The target, a plasmid stabilization system protein from Flavobacteriaceae: MEIIWTRSARLTYIEVLENLKKRWTKKEMKNFNNLTNQLLEKIKNKQVTHPFANDKIGIRKGIVHKNVSLFYQEDRVNNKIYLVTFFNNRMNPKSLKKLLK

The starting antibody Fv: VH: EVQLQESGPSLVKPSQTLSLTCSVTGDSITNHFWSWIRKFPGNKLEYMGYIDLSGSTDYHPSLKSRISITRDTSKNQYYLQLNSVTTEDTATYYCARLTYGYWGQGTSVTVSS VL: DIVLTQSPATLSVTPGDSVSLSCRASQSVLLLLHWYQQKSHESPRLLIKYEDQRESGIPSRFSGSGSGTDFTLSINSVETEDFGMYFCQQIFDFSLTFGGGTKLEIK

In silico complex, binder last:
Amino acid sequence: MEIIWTRSARLTYIEVLENLKKRWTKKEMKNFNNLTNQLLEKIKNKQVTHPFANDKIGIRKGIVHKNVSLFYQEDRVNNKIYLVTFFNNRMNPKSLKKLLK
Amino acid sequence: EVQLQESGPSLVKPSQTLSLTCSVTGDSITNHFWSWIRKFPGNKLEYMGYIDLSGSTDYHPSLKSRISITRDTSKNQYYLQLNSVTTEDTATYYCARLTYGYWGQGTSVTVSS
Amino acid sequence: DIVLTQSPATLSVTPGDSVSLSCRASQSVLLLLHWYQQKSHESPRLLIKYEDQRESGIPSRFSGSGSGTDFTLSINSVETEDFGMYFCQQIFDFSLTFGGGTKLEIK
Repeated sequence: MEIIWTRSARLTYIEVLENLKKRWTKKEMKNFNNLTNQLLEKIKNKQVTHPFANDKIGIRKGIVHKNVSLFYQEDRVNNKIYLVTFFNNRMNPKSLKKLLK
Repeated sequence: EVQLQESGPSLVKPSQTLSLTCSVTGDSITNHFWSWIRKFPGNKLEYMGYIDLSGSTDYHPSLKSRISITRDTSKNQYYLQLNSVTTEDTATYYCARLTYGYWGQGTSVTVSS
Repeated sequence: DIVLTQSPATLSVTPGDSVSLSCRASQSVLLLLHWYQQKSHESPRLLIKYEDQRESGIPSRFSGSGSGTDFTLSINSVETEDFGMYFCQQIFDFSLTFGGGTKLEIK
């Protein structure tokens, strides 16, 4: 499987990182980056199956960190994983639904 | 605009301590991460360490036993001390603010007898 | 430590050529990679942050691509002011390693 970073995933990941810099230590930041790497590797190698957040369009939700989720879509035909968005769980859920449409 | 300027000696003898000053204008050193970086002959860059908003420091492991980064917030300056220098510490030394692309001019330091 | 390997070490081109500079990381750094330019007698200049985000004031002929371990800086139609050294830097962990650099020089 190939990991594809959509533009939304890139921008939301950067936003999460810049927000974390304001509150987290360097150790916490490194741990977050390591957890992100570990999650993407498990998804890439089919070592985990996450529940659907939207089963009509095939969006799954994984947890990177206790307050940060990753939404992604699997394209089995083309052997690709599209990263859709990173989301801080403290955000308004209605905003997330808008981002997934 | 944020400006950084290095100052200190251009020649240091082996086994002595290299001491450099970075003077910052256009921003407070309590607002960001402030680092020291050096460029060796042959154009290799080495990140040395930084001092953060709270005054806490972190150092590259290869330098940890002999580096010190400090600050004086009333002067809006931060400092590098590198103990027990050898000729291998000959480099151009830069102060820089991490992530935003602000660098000093650099100061050339030669370690020689 | 995360090692960044830049290739080629030297790239000789004529103005107007398009070029690609490579940076390979010894482990995945996600998209946490910056690119710098350093001209003779100048300080390093941040070009691209987070792999593909062009810094303000950087010409659109500069672009970044890649992720994980393989990263590319592309310069479309090199101009005479583009000659100099180019460095990648990982920000994944706090060793903040730089690559060894690529020298872009006139043929």

The site lay along two target helices joined by a short loop at W24 and T25, with W5 on a strand nearby. The first helix presented nonpolar surface at Y13, I14 and L17, flanked by the charges of R10, E18 and K21. The second offered K26 and K30, followed by an amide cluster of N33, N34 and N37. VL made most of the contacts: CDR-L2 faced the first helix, CDR-L3 the second, and CDR-L1 spanned both. VH Y50 and D58 met target K26.

Antibody residues are marked VH or VL and numbered sequentially along each chain. All structures and outcomes here were predicted by a structural model and, though plausible, remain unverified by experiment. Each round was compared with the working design, the best so far, which was initially the starting Fv.

In round 1, VL F94T was predicted to impair binding severely. The phenylalanine, in CDR-L3, had rested against target K26 and M29, and the variant could not be placed reliably on the target. Threonine offers much less nonpolar surface, which may have mattered with the rest of the Fv as it then stood.

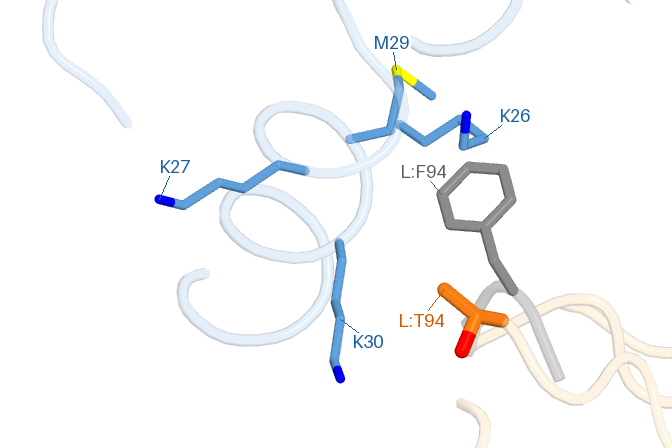
VL F94T, laid onto the earlier design's pose beside target K26, K27, M29 and K30, with the old side chain gray, the new one orange and target residues blue. Throughout, dashed lines are the polar contacts of just the one model drawn; only those that persist from model to model count as bonds in the text.

Round 2 tried VL Y50R/D52N, and predicted affinity was much lower. In CDR-L2, Y50 had covered target I14 and hydrogen-bonded to E18, while VL D52 formed a salt bridge with target R10. No dependable pose emerged. Adding a cation and removing an anion plausibly suited a surface bearing R10 and K21 poorly, though the two effects were not separated.

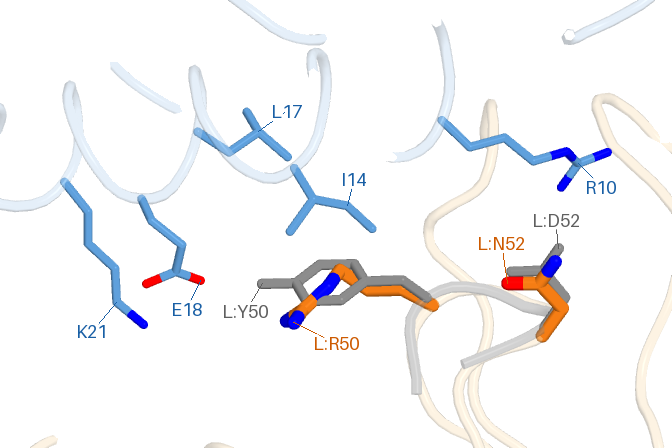
VL Y50R/D52N with target R10, I14, L17, E18 and K21.

VL L32I/F94L ranked lower in round 3. VL L32, in CDR-L1, had sat between the helices against target Y13, L17 and N33, and VL F94 against target K26 and M29. The new contacts were uncertain. Since both replacements were hydrophobic, the loss suggested a sensitivity to shape at one or both positions.

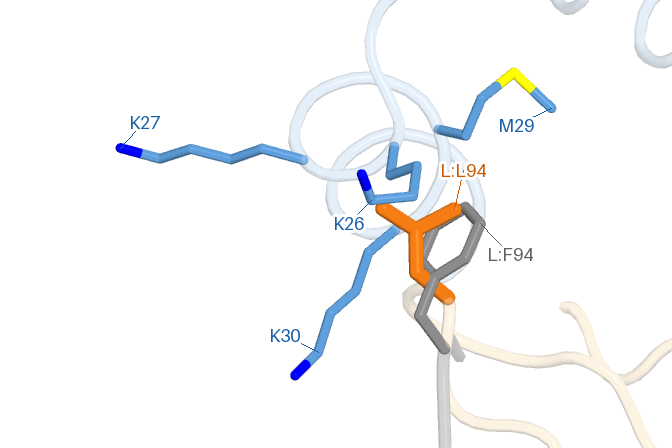
VL F94L, laid onto the earlier design's pose, with target K26, K27, M29 and K30.

In round 4, VL Q53I/F94I was predicted to be deleterious. VL Q53 in CDR-L2 had leaned on target I14, and the VL F94 ring on target K26 and M29. Isoleucine is in principle a reasonable partner for such aliphatic surfaces, but the model settled on no clear arrangement, leaving the cause unresolved.

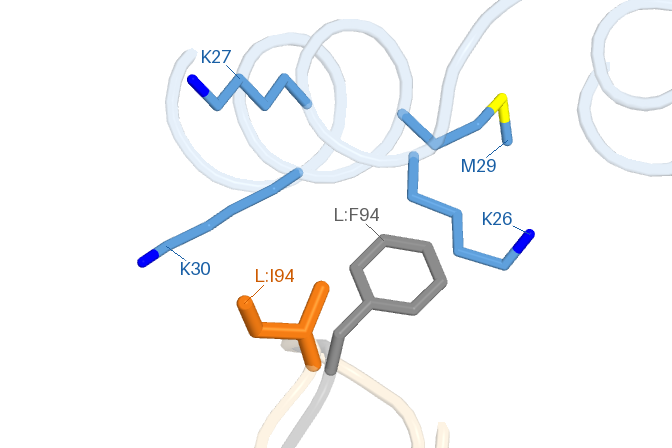
VL F94I with target K26, K27, M29 and K30.

Round 5 brought VL L32M/I91V, which was predicted to destabilize the complex greatly. VL I91 in CDR-L3 had only grazed target N33, whereas VL L32 had engaged target Y13, L17 and N33. The variant's placement was doubtful. Exchanging a compact leucine for flexible methionine may have loosened the packing, although the valine could also have contributed.

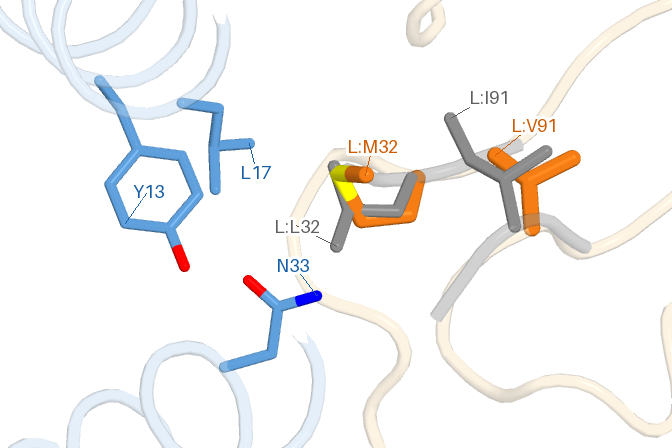
VL L32M/I91V with target Y13, L17 and N33.

In round 6, VH L53R/VL F92Y was predicted to improve binding and became the working design. VL F92 in CDR-L3 had lain across target N33, N34 and N37, with its backbone hydrogen-bonded to N33. Tyrosine kept these contacts and added hydrogen bonds to the N34 and N37 side chains and the backbone of N33 and N34. VH position 53, in CDR-H2, made no lasting contact before or after. A hydroxyl among amides was the visible explanation, but neither substitution was tested alone.

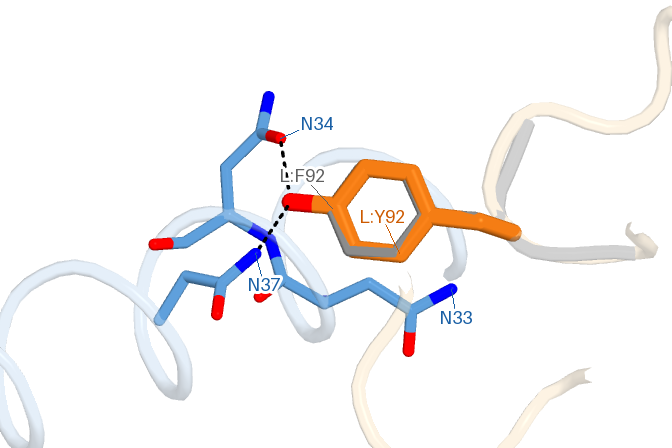
VL F92Y with target N33, N34 and N37.

VL L32M/Y92T, in round 7, ranked far below the new working design. It removed both the leucine that touched target L17 and N33 and the ring that spanned the asparagines, and it yielded no trustworthy pose. Threonine retains a hydroxyl but probably lacked the reach of tyrosine. Its effect could not be told apart from that of the methionine.

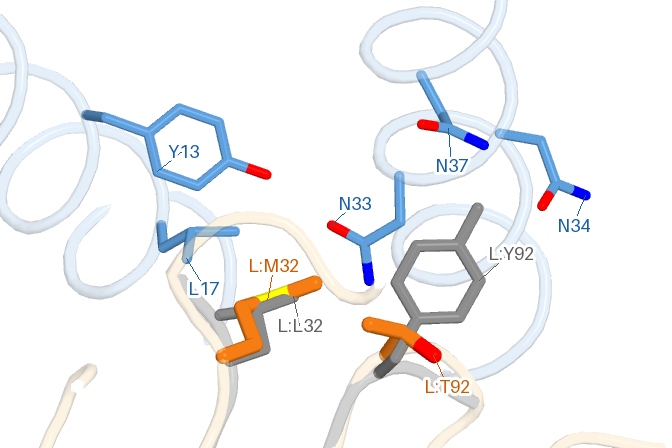
VL L32M/Y92T with target Y13, L17, N33, N34 and N37.

Round 8 made the single substitution VL L31R, and predicted affinity was much lower. Like the leucine, the arginine at this CDR-L1 position lay against target W5 and R10, but it brought a positive charge close to R10. The salt bridge from VL E51 to that residue also disappeared. With the packing partners unchanged, charge repulsion was the likely cause.

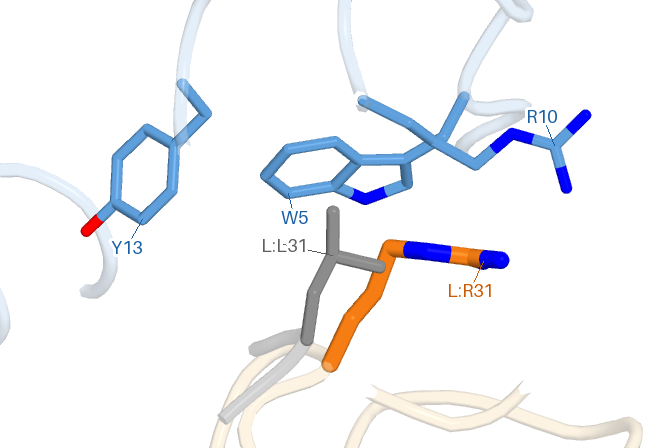
VL L31R with target W5, R10 and Y13.

In round 9, VL L30F/L32W was predicted to be strongly deleterious. VL L30 had nestled among target W5, Y13, N33, T36 and N37, with VL L32 alongside on target L17 and N33. The model could not position the variant with confidence. One or both aromatic rings may have been too bulky for the place where CDR-L1 met the two helices.

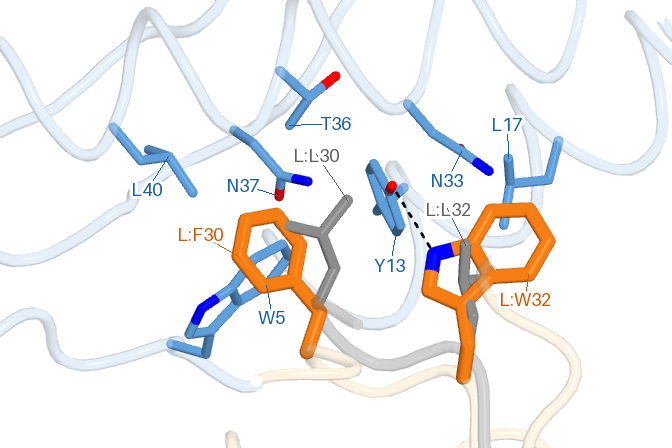
VL L30F/L32W with target W5, Y13, L17, N33, T36, N37 and L40.

Round 10 tested VL F94I alone, and it ranked far lower. Phenylalanine had rested on target K26, whereas isoleucine found no stable partner. The pose shifted, and VL Y92 lost its hydrogen bond to the backbone of target N33. In this background, position 94 apparently influenced how the rest of CDR-L3 was seated.

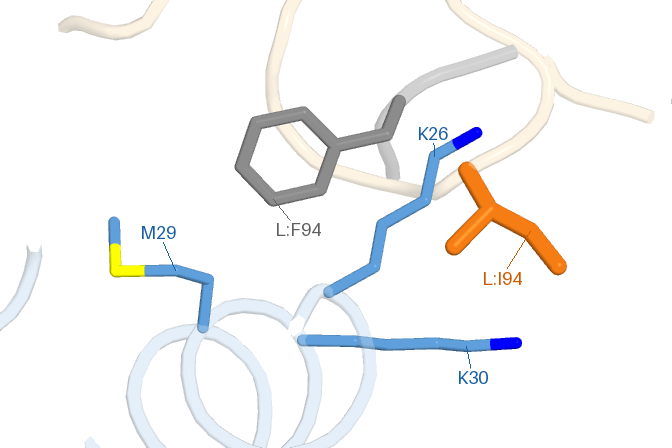
VL F94I with target K26, M29 and K30.

VL L32Y was predicted to impair binding sharply in round 11. The leucine had contacted target L17 and N33, and no reliable contacts could be assigned to the tyrosine. Here the loss belonged to position 32 alone. Together with the paired substitutions involving isoleucine, methionine and tryptophan, it suggested a space closely matched to leucine.

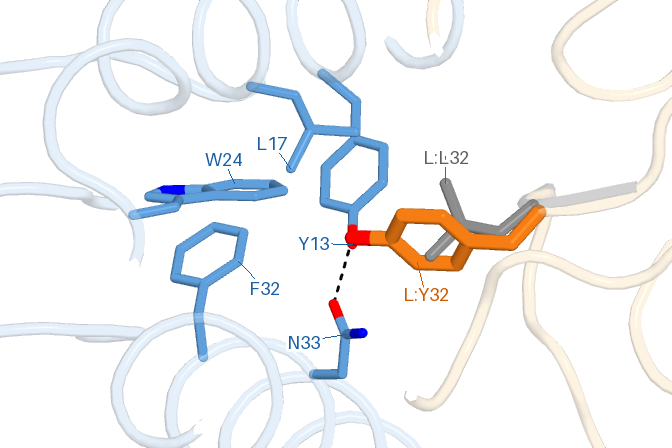
VL L32Y with target Y13, L17, W24, F32 and N33.

In round 12, VL Y50V/E51Q gave much lower predicted affinity. VL Y50 had combined packing against target I14 with hydrogen bonds to E18 and K21, and VL E51 had paired with target R10. The new binding mode was undetermined. Valine cannot supply those side-chain hydrogen bonds, and round 2 had also removed this tyrosine, but both rounds removed an acid as well.

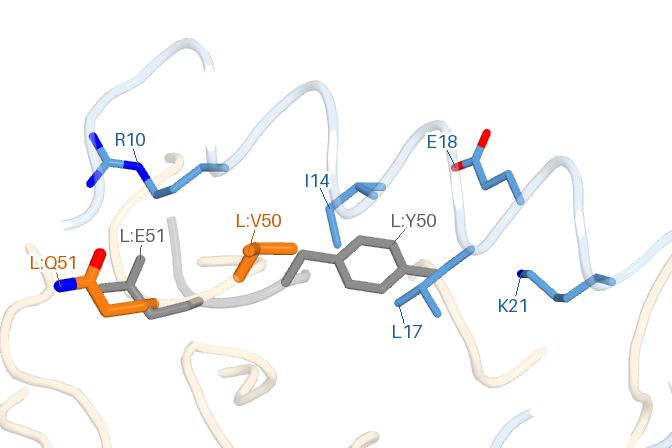
VL Y50V/E51Q with target R10, I14, L17, E18 and K21.

Round 13 introduced VL L31I, which was predicted to be beneficial and was carried forward. Isoleucine preserved the contacts with target W5 and R10 and also reached I14. Moving the branch point seemingly fitted the side chain more closely to the nonpolar face of the first helix, without the charge that arginine had brought.

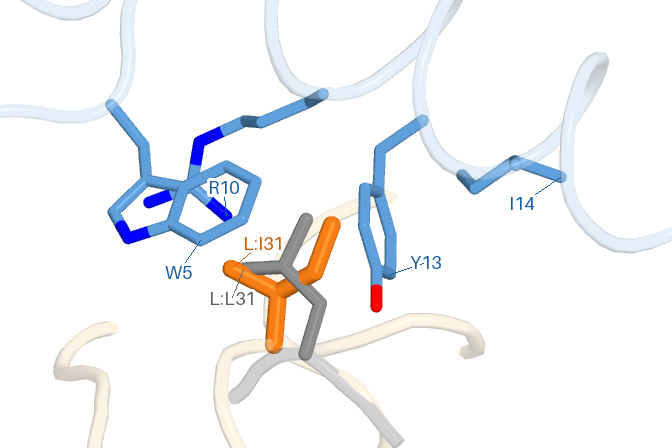
VL L31I with target W5, R10, Y13 and I14.

In round 14, VL S28D/F94Y was predicted to destabilize the complex. VL S28 in CDR-L1 had hydrogen-bonded to target N37 through both backbone and side chain. Aspartate kept the backbone bond and lay against N37, but lost the side-chain bond and approached the like charge of target E41. VL Y94 retained the ring's contacts with target K26 and M29, while VL L32 lost touch with target L17. The aspartate was the more evident liability, though it was not isolated.

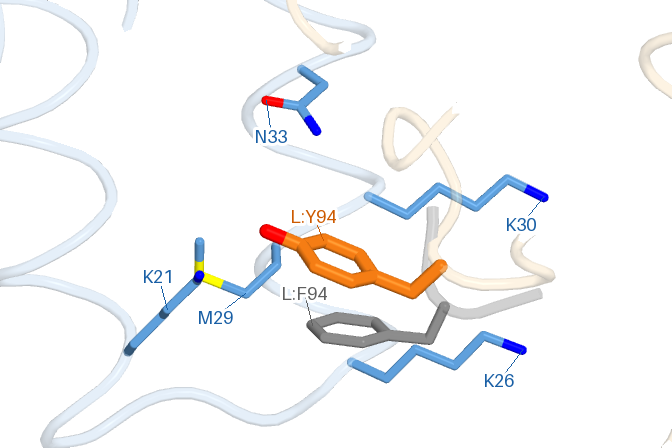
VL F94Y with target K21, K26, M29, K30 and N33.

VL E51A ranked higher in round 15 and entered the working design. The glutamate's salt bridge to target R10 gave way to a glancing contact, and framework residue VL S67 came to rest on target W5. With VL D52 available to pair with R10, the glutamate may have been redundant, and a small side chain may have allowed a closer approach.

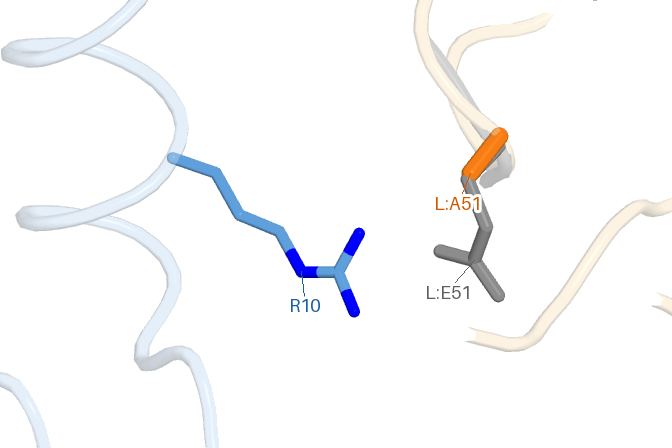
VL E51A with target R10.

Round 16 combined VH R53H/VL Q53I and was predicted to be neutral, so the working design stayed as it was. Neither arginine nor histidine at VH 53 engaged the target consistently. VL Q53 had lain against target I14, whereas isoleucine only brushed R7, L11 and I14. The added hydrophobicity apparently found no snug fit there.

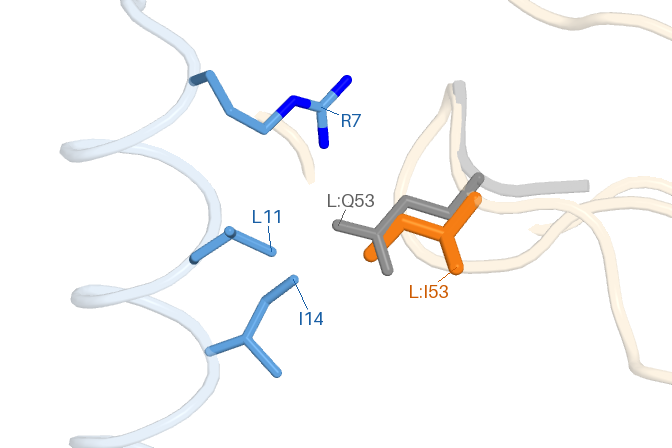
VL Q53I with target R7, L11 and I14.

In round 17, VH D58N/VL Y92F left predicted affinity about the same and was not retained. In CDR-H2, the salt bridge from VH D58 to target K26 was lost, but the backbone of VH T57 gained a hydrogen bond to that lysine. VL F92 kept the packing and its backbone bond to target N33, without tyrosine's additional hydrogen bonds. Either the changes offset each other, or the hydroxyl mattered less than round 6 had suggested.

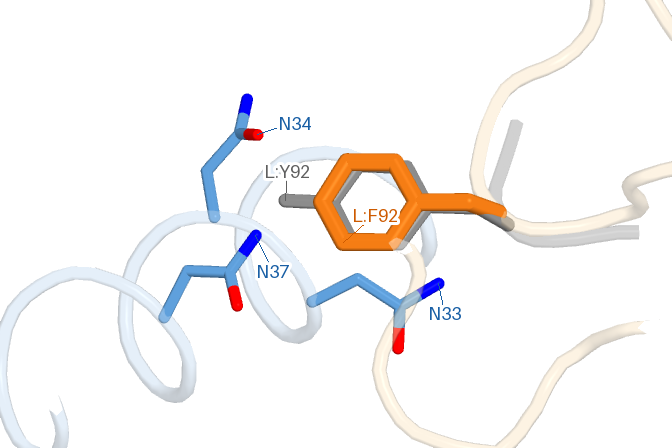
VL Y92F with target N33, N34 and N37.

In round 18, VL I91S/F94T was predicted to stabilize the complex and was adopted. VL S91 lightly touched target N33, where isoleucine had made no persistent contact. VL T94 kept the contact with target K26 and exchanged M29 for K27 and K30. Elsewhere, VH F33 met target T25, and VH R53 hydrogen-bonded to the backbone of target K21 and W24. A less bulky CDR-L3 may have let VH approach the loop between the helices. Since VL F94T had ranked far lower in round 1, its effect presumably depended on S91, on the substitutions adopted since, or on both.

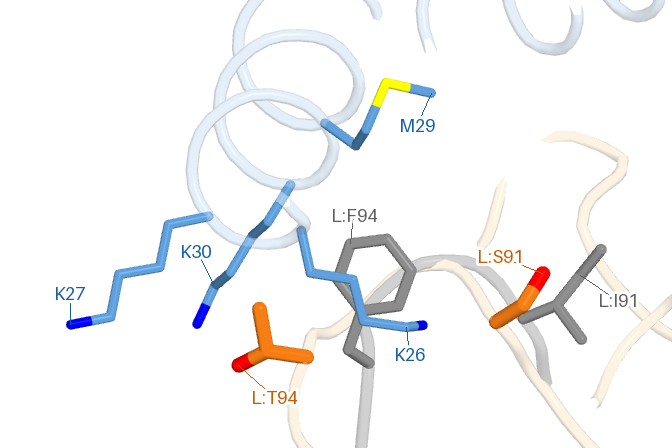
VL I91S/F94T with target K26, K27, M29 and K30.

The best design overall carried VH L53R and VL L31I/E51A/I91S/F92Y/F94T, and ranked far higher than the start, with a confidently predicted interface: VH: EVQLQESGPSLVKPSQTLSLTCSVTGDSITNHFWSWIRKFPGNKLEYMGYIDRSGSTDYHPSLKSRISITRDTSKNQYYLQLNSVTTEDTATYYCARLTYGYWGQGTSVTVSS VL: DIVLTQSPATLSVTPGDSVSLSCRASQSVLILLHWYQQKSHESPRLLIKYADQRESGIPSRFSGSGSGTDFTLSINSVETEDFGMYFCQQSYDTSLTFGGGTKLEIK

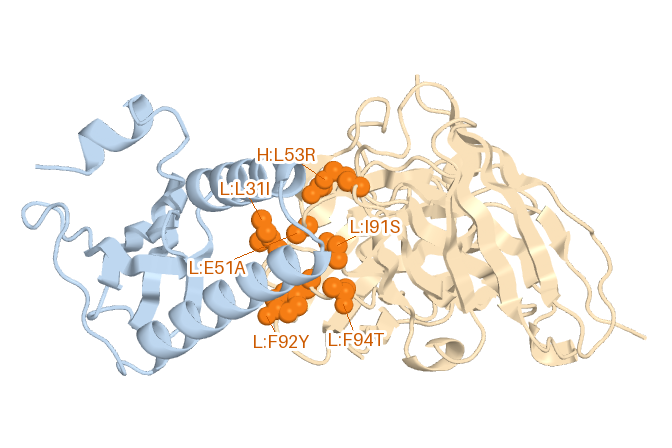
The whole final complex, with the target pale blue, the Fv pale orange and the side chains that differ from the start as orange spheres.

Against this target, the predictions favored an aliphatic center in CDR-L1, with VL L30, I31 and L32 covering target W5, Y13, I14, L17 and N33. Polar and aromatic partners surrounded it: VL S28 bonded to target N37, VL Y50 reached target I14, E18 and K21, and VL D52 and D93 paired with target R10 and K30, respectively. The asparagine cluster appeared to suit an aromatic ring at VL 92, with the value of its hydroxyl uncertain. Small side chains were favored at VL 51 and, as a pair, at VL 91 and 94, in a design where VH F33, Y50 and R53 engaged the target from K21 to K26.

The predictions disfavored a positive charge at VL 31 beside target R10, and every variant that replaced VL L32 or Y50. They also disfavored changing VL F94 in the earlier designs, all of which retained I91. An acid at VL 28, near target E41, and an aromatic ring at VL 30 looked unfavorable too, though each was seen only alongside another substitution.